# Nanobody design against a Sulfolobaceae ArsR family regulator

The starting design is a 120-residue nanobody (VHH), modelled with all three CDRs against an ArsR family transcriptional regulator from Sulfolobaceae.

Target sequence: MTAKELLNPSILKILYILFKEGEINISKLAKETKLNYSTLLKYIEILEQKKLIEVIRGDRSKIIRLNYANPKVIILKNLFEELEDI

Starting nanobody: QVQLQESGGGLVQPGGSLRLSCAASGSISSIKEMGWYRQTPGNQRELVATITDYGKINYADSLKGRFTISRENAENTVYLQMNSLKPEDTAIYYCKYIIELDSGDIYEYWGQGTQVTVSS

Here is the predicted structure of the unmutated complex.
């Protein structure tokens, strides 16, 4: 998967919402991104495989968050912070 | 365990209509999405339509306007109304549910499929 394919509008929306919310369950993430669950789960699998996000089992739901141990995620965070005033 | 039961398939002439239904039973906590997919021999399953628990509906572009997905919340049932059927709509139609369990796990469940055949 190329960077162009990875940084499509849906994936960017997922990443930005995770940046804003920190941790979020899949149901809320679907509602906030306005993605159907099939599309969202597909992208979550891709993002986890690329180590851009973490999926953590919570008490009553899986929790999604950015993987800040990955230097590429730190770069994304800084980008989102710089773009916040646009 | 969750079981899905499709019904409503069969043989119909071109231009006809069918209504598929898919009922879910078993240990159901939270249904996040219900959907329909179809498959012809030698091909991968392709999207037909989905509907989420918050009401977002998605259709395959080529089928928009002829097929309508709907749901009955009280019965854990999803429907596919198929109008103006064409021979190229001949396929096995599968329902799929995405269900979140109390454990927080998300699972996809598939029905066994129902044959739709459009032929004169």
């Amino acid at each position: 998967m190329t960077a162009k394919e990875l940084l499509n509008p849906s994936i960017l929306k997922i990443l930005y919402i995770l940046f804003k919310e920190g941790e979020i369950n899949i149901s809320k993430l679907a509602k906030e991104t306005k993605l159907n669950y099939s599309t969202l789960l597909k992208y979550i699998e891709i993002l986890e495989q690329k180590k851009l996000i973490e999926v953590i089992r919570g008490d009553r739901s899986k929790i999604i968050r950015l993987n800040y141990a990955n230097p590429k995620v730190i770069i994304l965070k800084n980008l989102f912070e710089e773009l916040e005033d646009i | 365990q969750v079981q899905l039961q499709e019904s409503g398939g069969g043989l119909v002439q071109p231009g006809g209509s069918l209504r598929l239904s898919c009922a879910a039973s078993g240990s159901i906590s939270s249904i996040k999405e219900m959907g329909w997919y179809r498959q012809t021999p030698g091909n991968q399953r392709e999207l037909v339509a989905t509907i989420t628990d918050y009401g977002k509906i998605n259709y395959a572009d080529s089928l928009k306007g002829r097929f309508t997905i709907s749901r009955e919340n009280a019965e854990n049932t999803v429907y596919l109304q198929m109008n103006s059927l064409k021979p190229e709509d001949t396929a096995i139609y599968y329902c799929k549910y995405i269900i979140e369990l109390d454990s927080g796990d998300i699972y996809e469940y598939w029905g066994q499929g129902t044959q739709v055949t459009v032929s004169s």

Numbering runs sequentially along each chain, with no antibody numbering scheme. CDR1 and CDR2 gather around target N36, in a loop, and Y37 and S38, in the helix that follows, with CDR2 extending to target A30, K31, K34 and L35. CDR3 lies against the helical target residues I26, S27, Y37, S38 and L41 and reaches R57 on a strand.

All structures and outcomes here are computed predictions, and none comes from a bench measurement. Each round mutates the nanobody and compares the result with the working design, the best one so far.

## Round 1: Y54F

Y54 in CDR2 packs against target A30, K31 and Y37 and hydrogen-bonds to the backbone of target A30 and L35. With phenylalanine here, predicted affinity rises, and Y54F enters the working design. F54 keeps the packing and loses the hydrogen bonds. The ring seems to be the useful part, and the hydroxyl may cost more to strip of water than its bonds repay.

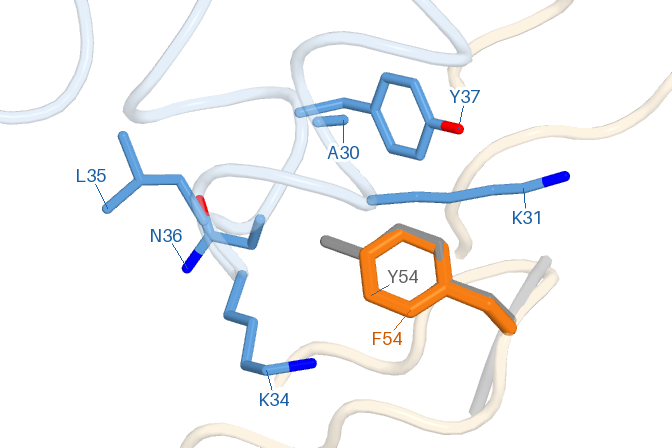
Y54F beside target A30, K31, K34, L35, N36 and Y37, with the old side chain gray, the new one orange and the target's residues blue. Throughout, dashed lines are the polar contacts of just the one model drawn; the text goes by what most predictions agree on, which may be fewer bonds.

## Round 2: D102A

D102 in CDR3 only grazes target R60. Replacing it with alanine leaves predicted affinity about level, so the working design keeps D102. A102 is just as marginal a contact, which suggests that the acid contributes little here.

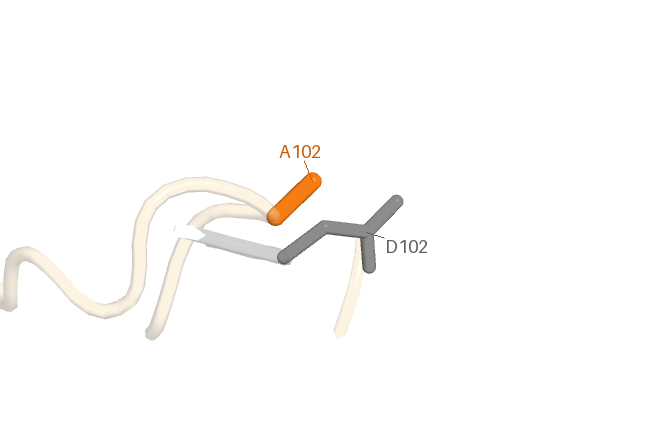
D102A, with no target residue close enough to be drawn.

## Round 3: F54G

Glycine removes the CDR2 ring that rests on target A30, K31 and Y37. Predicted affinity falls sharply, and F54 stays. The variant cannot be placed reliably on the target. It has probably lost an important nonpolar contact, and glycine may also loosen the loop.

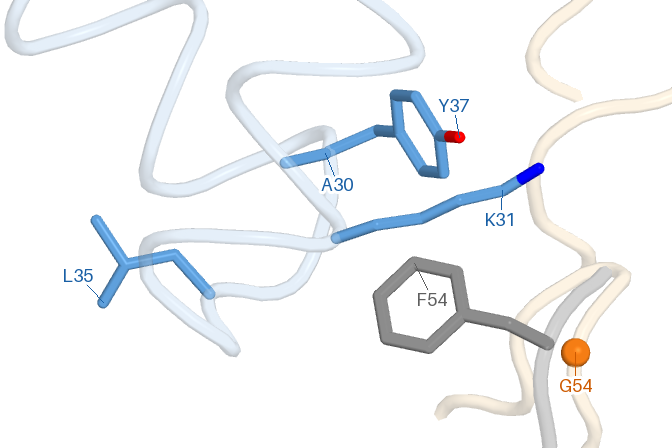
F54G laid onto the earlier design's pose, with target A30, K31, L35 and Y37.

## Round 4: S103E

S103 in CDR3 brushes the target stretch from R57 to S61. A glutamate here makes predicted affinity fall and is not adopted. E103 forms a salt bridge with target R57, but the nanobody's own framework Y37 loses a hydrogen bond to target S38. The new ion pair may add little because nanobody D105 already engages that arginine.

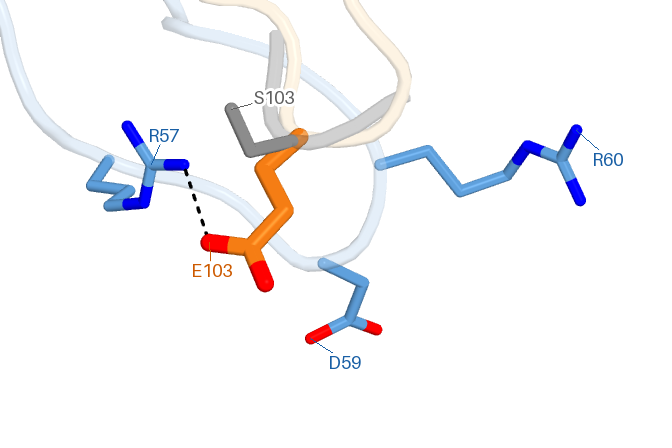
S103E near target R57, D59 and R60.

## Round 5: G104R

G104 in CDR3 makes a backbone-to-backbone hydrogen bond with target R60. The arginine variant shows a large fall in predicted affinity and is discarded. Its binding mode is uncertain. A bulky cation may be unwelcome beside target R60 and K62, or the loop may need glycine's backbone freedom.

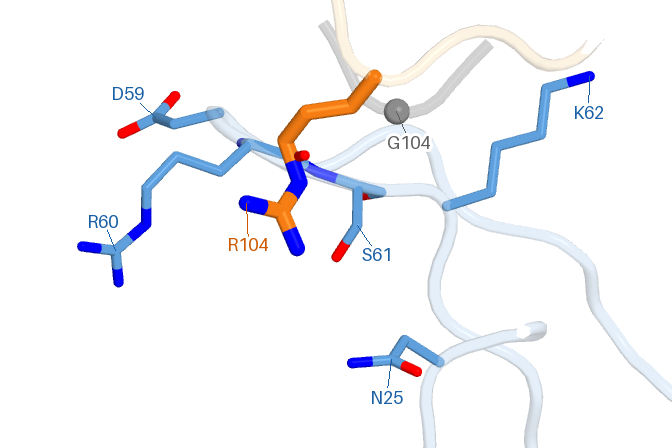
G104R laid onto the earlier design's pose, with target N25, D59, R60, S61 and K62.

## Round 6: I98T, S103I, I106V

Three CDR3 residues change together. I98 packs against target Y37, S38 and L41, S103 skims target R57 through S61, and I106 rests on target I26. Predicted affinity falls steeply, and none is kept. No dependable pose emerges. Shrinking both isoleucines plausibly weakens the nonpolar packing, but their effects cannot be separated from that of S103I.

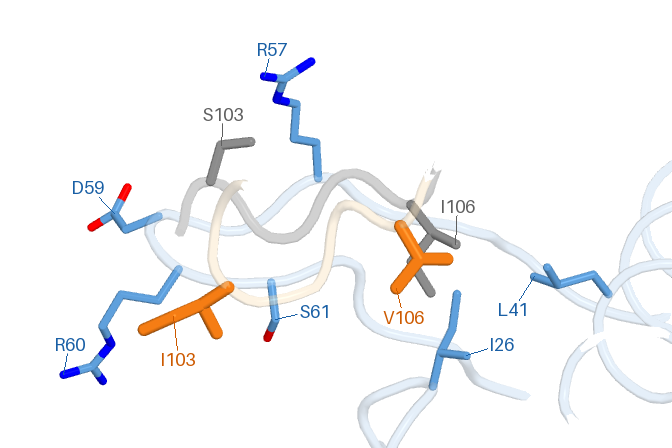
S103I and I106V laid onto the earlier design's pose, with target I26, L41, R57, D59, R60 and S61.

## Round 7: D105V

D105 in CDR3 forms a salt bridge with target R57. With valine, predicted affinity falls, so the aspartate remains. The modelled complex is too uncertain to read contacts from, but valine cannot pair with arginine, and that is the likely cost.

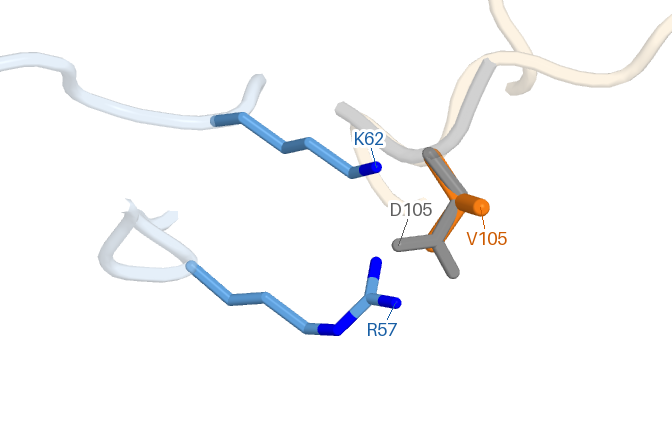
D105V with target R57 and K62.

## Round 8: E33D

E33 in CDR1 packs against target N36 and Y37 and hydrogen-bonds to the backbone of target Y37 and S38, as well as to the S38 side chain. Shortening it to aspartate brings a large fall in predicted affinity, and E33 stays. The variant has no trustworthy pose. Backbone NH groups at the start of a helix suit a carboxylate, and aspartate may be too short to reach them.

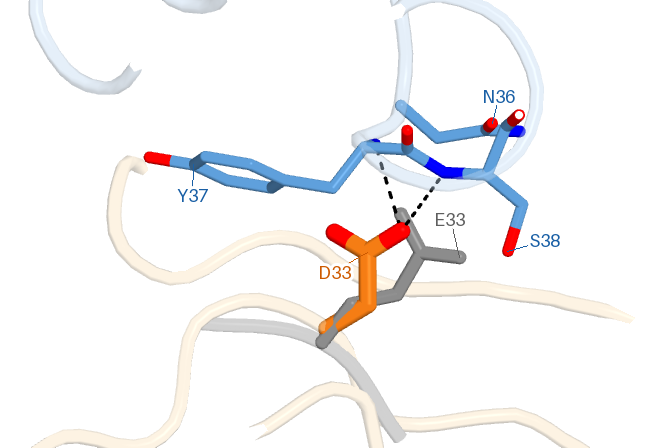
E33D with target N36, Y37 and S38.

## Round 9: E33A

Alanine takes away the CDR1 carboxylate that bonds to target Y37 and S38. Predicted affinity falls heavily, leaving the working design unchanged. The placement on the target is again unreliable. Together with round 8, this suggests that the site needs both glutamate's acidic group and its length.

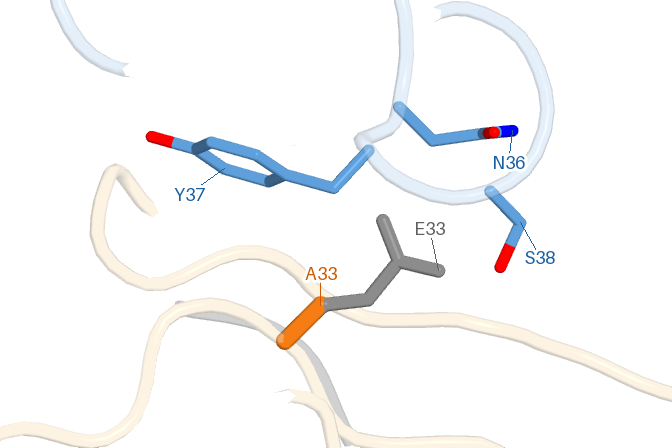
E33A laid onto the earlier design's pose, with target N36, Y37 and S38.

## Round 10: N58D

N58 in CDR2 makes only glancing contact with target N36. On changing it to aspartate, predicted affinity rises sharply, and N58D joins the working design. D58 hydrogen-bonds to target N36. Elsewhere, nanobody K56 gains packing on target L35, while nanobody E100 loses its hydrogen bond to target S27. A carboxylate is a stronger acceptor than an amide of the same size, which may seat CDR2 more firmly on this loop.

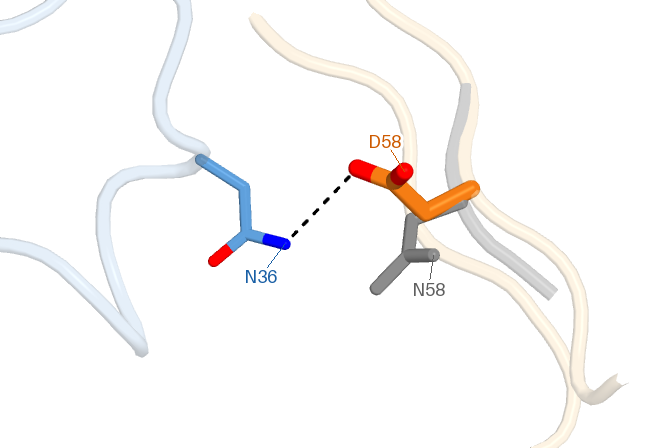
N58D beside target N36.

## Round 11: I98L, S103N, D105M

In CDR3, I98 contacts target Y37, S38 and L41, S103 lightly touches target R57 and R60, and D105 pairs with target R57. Predicted affinity falls for the combination, which is set aside. L98 no longer reaches target L41, N103 stays peripheral near target R60 and S61, and M105 packs against target R57 and K62 without an ion pair. Either the lost packing or the lost charge could account for the fall.

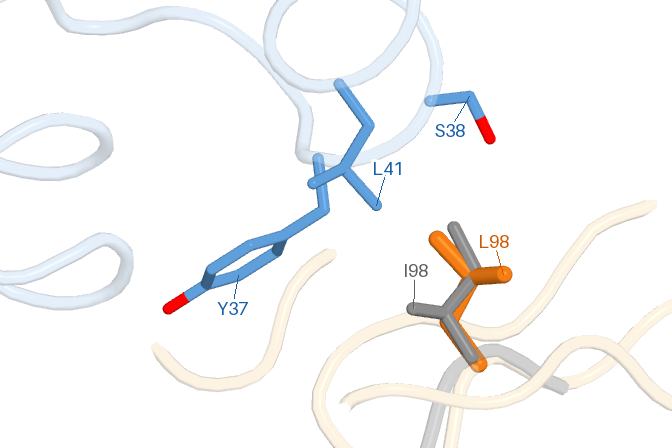
I98L with target Y37, S38 and L41.

## Round 12: D105Y

Tyrosine replaces the CDR3 aspartate that pairs with target R57. The result is a fall in predicted affinity, so D105 is retained. Y105 lies against target K62, and the salt bridge is gone. As with valine and methionine, a neutral side chain appears to be a poor substitute for an acid on this basic patch.

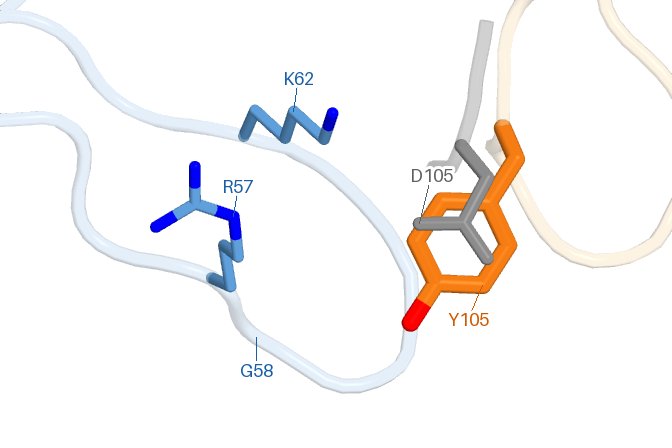
D105Y with target R57, G58 and K62.

## Round 13: F54N

Asparagine takes the place of the CDR2 ring packed against target A30, K31 and Y37. Predicted affinity falls a long way, and F54 is kept. No clear binding mode is found. Tyrosine and phenylalanine both pack here while glycine and asparagine leave the pose in doubt, pointing to a need for a large, probably aromatic, side chain.

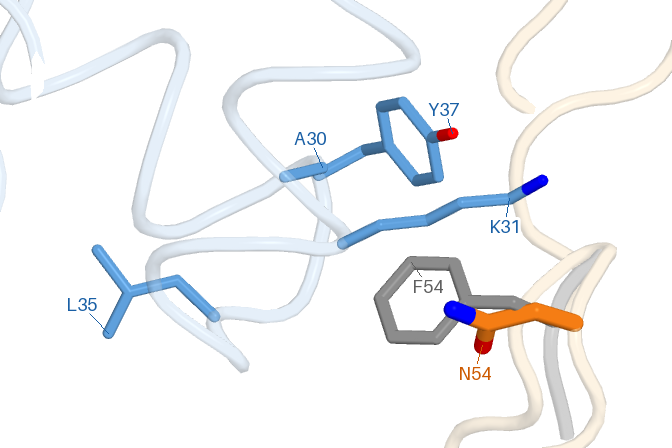
F54N laid onto the earlier design's pose, with target A30, K31, L35 and Y37.

## Round 14: T50H

T50 in CDR2 sits just within reach of target N36. Histidine makes predicted affinity fall and is not carried forward. H50 both packs against target N36 and hydrogen-bonds to it, so the contacts alone do not explain the result. The ring may crowd a residue already served by nanobody E33, T52 and D58.

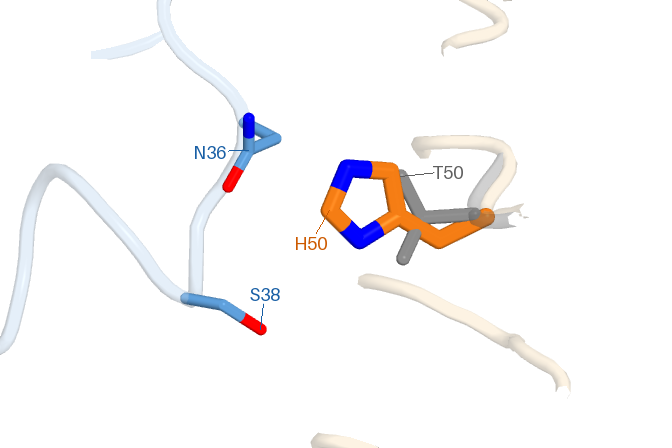
T50H with target N36 and S38.

## Round 15: K56L, I106Y, Y107V

K56 in CDR2 packs against target K34 and L35. In CDR3, I106 now touches target I26 and L41, and Y107 has no consistent target contact. Predicted affinity rises substantially, and all three mutations enter the working design.

L56 extends its packing to target N36, Y106 adds target Y37, and V107 still makes no lasting contact. Leucine removes a positive charge beside target K34, and tyrosine may cover the nonpolar patch more fully. Both are plausible gains, but no single mutation can be credited.

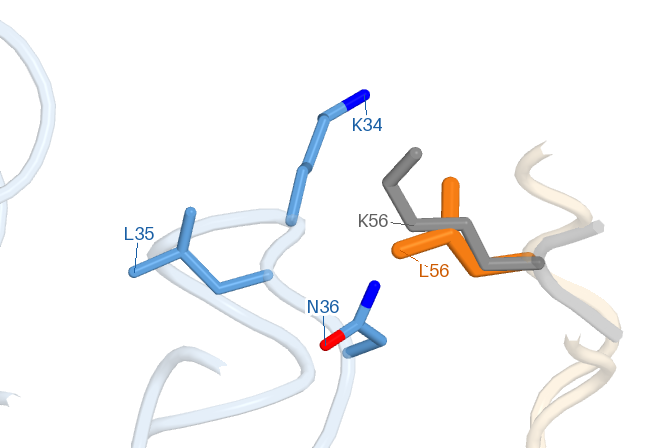
K56L with target K34, L35 and N36.

## Round 16: T52N, G104S, Y106I

T52 in CDR2 packs against target N36 and Y37. In CDR3, G104 now only skims target R60, S61 and K62, and Y106 covers target I26, Y37 and L41. The set produces a steep fall in predicted affinity and is dropped.

N52 loses target N36, I106 loses target Y37, and S104 packs against target S61. The nanobody's framework Y37 regains its hydrogen bond to target S38. Thinner packing around target N36 and Y37 may be responsible, though replacing the glycine could also strain CDR3.

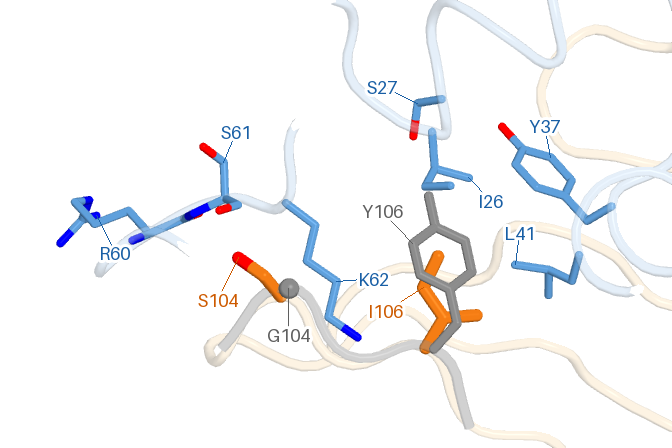
Y106I and G104S with target I26, S27, Y37, L41, R60, S61 and K62.

## Round 17: K32E, D58S, D105E

K32 in CDR1 hydrogen-bonds to target S27 and packs against target Y37. D58 in CDR2 bonds to target N36, and D105 in CDR3 now forms salt bridges with target R57 and K62. Predicted affinity falls sharply, and all three original residues stay. The variant lacks a reliable pose. A charge reversal, a lost carboxylate and a longer acid disturb polar contacts in every CDR, and their shares of the effect are unknown.

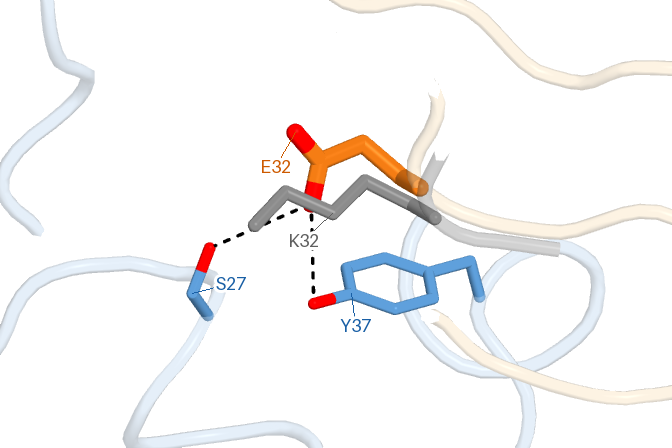
K32E with target S27 and Y37.

## Round 18: D102E

Glutamate lengthens D102, the CDR3 residue at the fringe of target R60. Predicted affinity holds roughly steady, and the working design is unchanged. E102 also makes only slight contact with target R60. Like the alanine in round 2, it suggests a tolerant position at the edge of the interface.

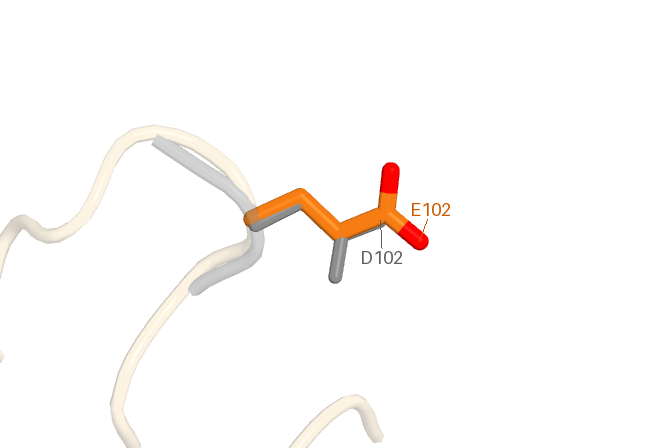
D102E, with no target residue near enough to be shown.

## Round 19: K96S

K96 in CDR3 hydrogen-bonds to target S38. With serine, predicted affinity is essentially unchanged, and the working design keeps K96. S96 has no persistent target contact. The lysine's bond therefore seems dispensable, perhaps because nanobody E33 also engages target S38.

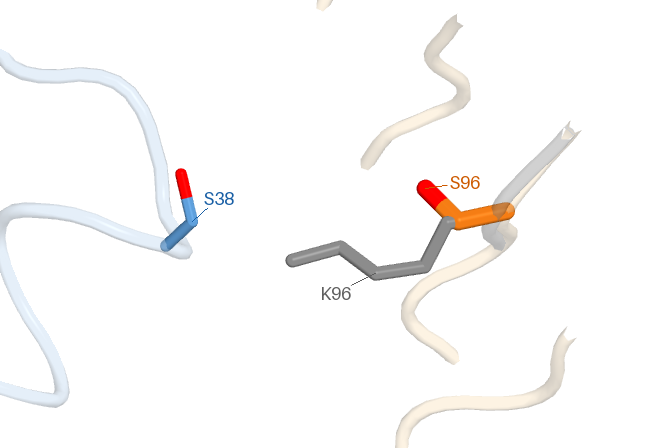
K96S beside target S38.

## The final design

The best design overall comes from round 15 and carries Y54F, K56L, N58D, I106Y and Y107V. Its predicted affinity is far above that of the start, and its interface is modelled with confidence.

Final nanobody: QVQLQESGGGLVQPGGSLRLSCAASGSISSIKEMGWYRQTPGNQRELVATITDFGLIDYADSLKGRFTISRENAENTVYLQMNSLKPEDTAIYYCKYIIELDSGDYVEYWGQGTQVTVSS

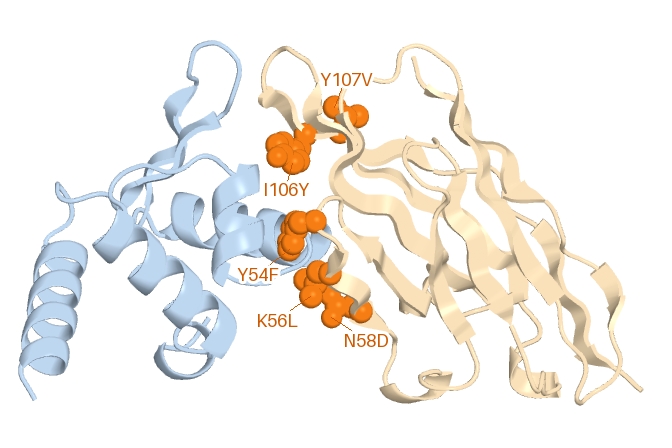
The whole final complex, with the target pale blue, the nanobody pale orange and the side chains that differ from the start as orange spheres.

## What this target wants from a binder

The predictions favor a binder centered on target N36, Y37 and S38. They most clearly support a glutamate at nanobody position 33 to reach the start of the helix, an aspartate at 58 to bond to target N36, and a phenylalanine at 54 against target A30, K31 and Y37. On the other flank, they favor an aspartate at 105 facing target R57 and K62.

The best model also uses nanobody L56 on the target's K34 to N36 loop, I98 and Y106 across the patch formed by target I26, Y37 and L41, and K32 and T52 around target Y37. These positions were changed only in combinations, so their individual value is less certain. Nanobody positions 96 and 102 tolerate the substitutions tried.

The predictions argue against shortening E33, putting a small residue at 54, neutralizing D105 or placing arginine at 104. An added contact is not enough in itself: histidine at 50 and glutamate at 103 each form a new polar interaction, yet predicted affinity falls with both.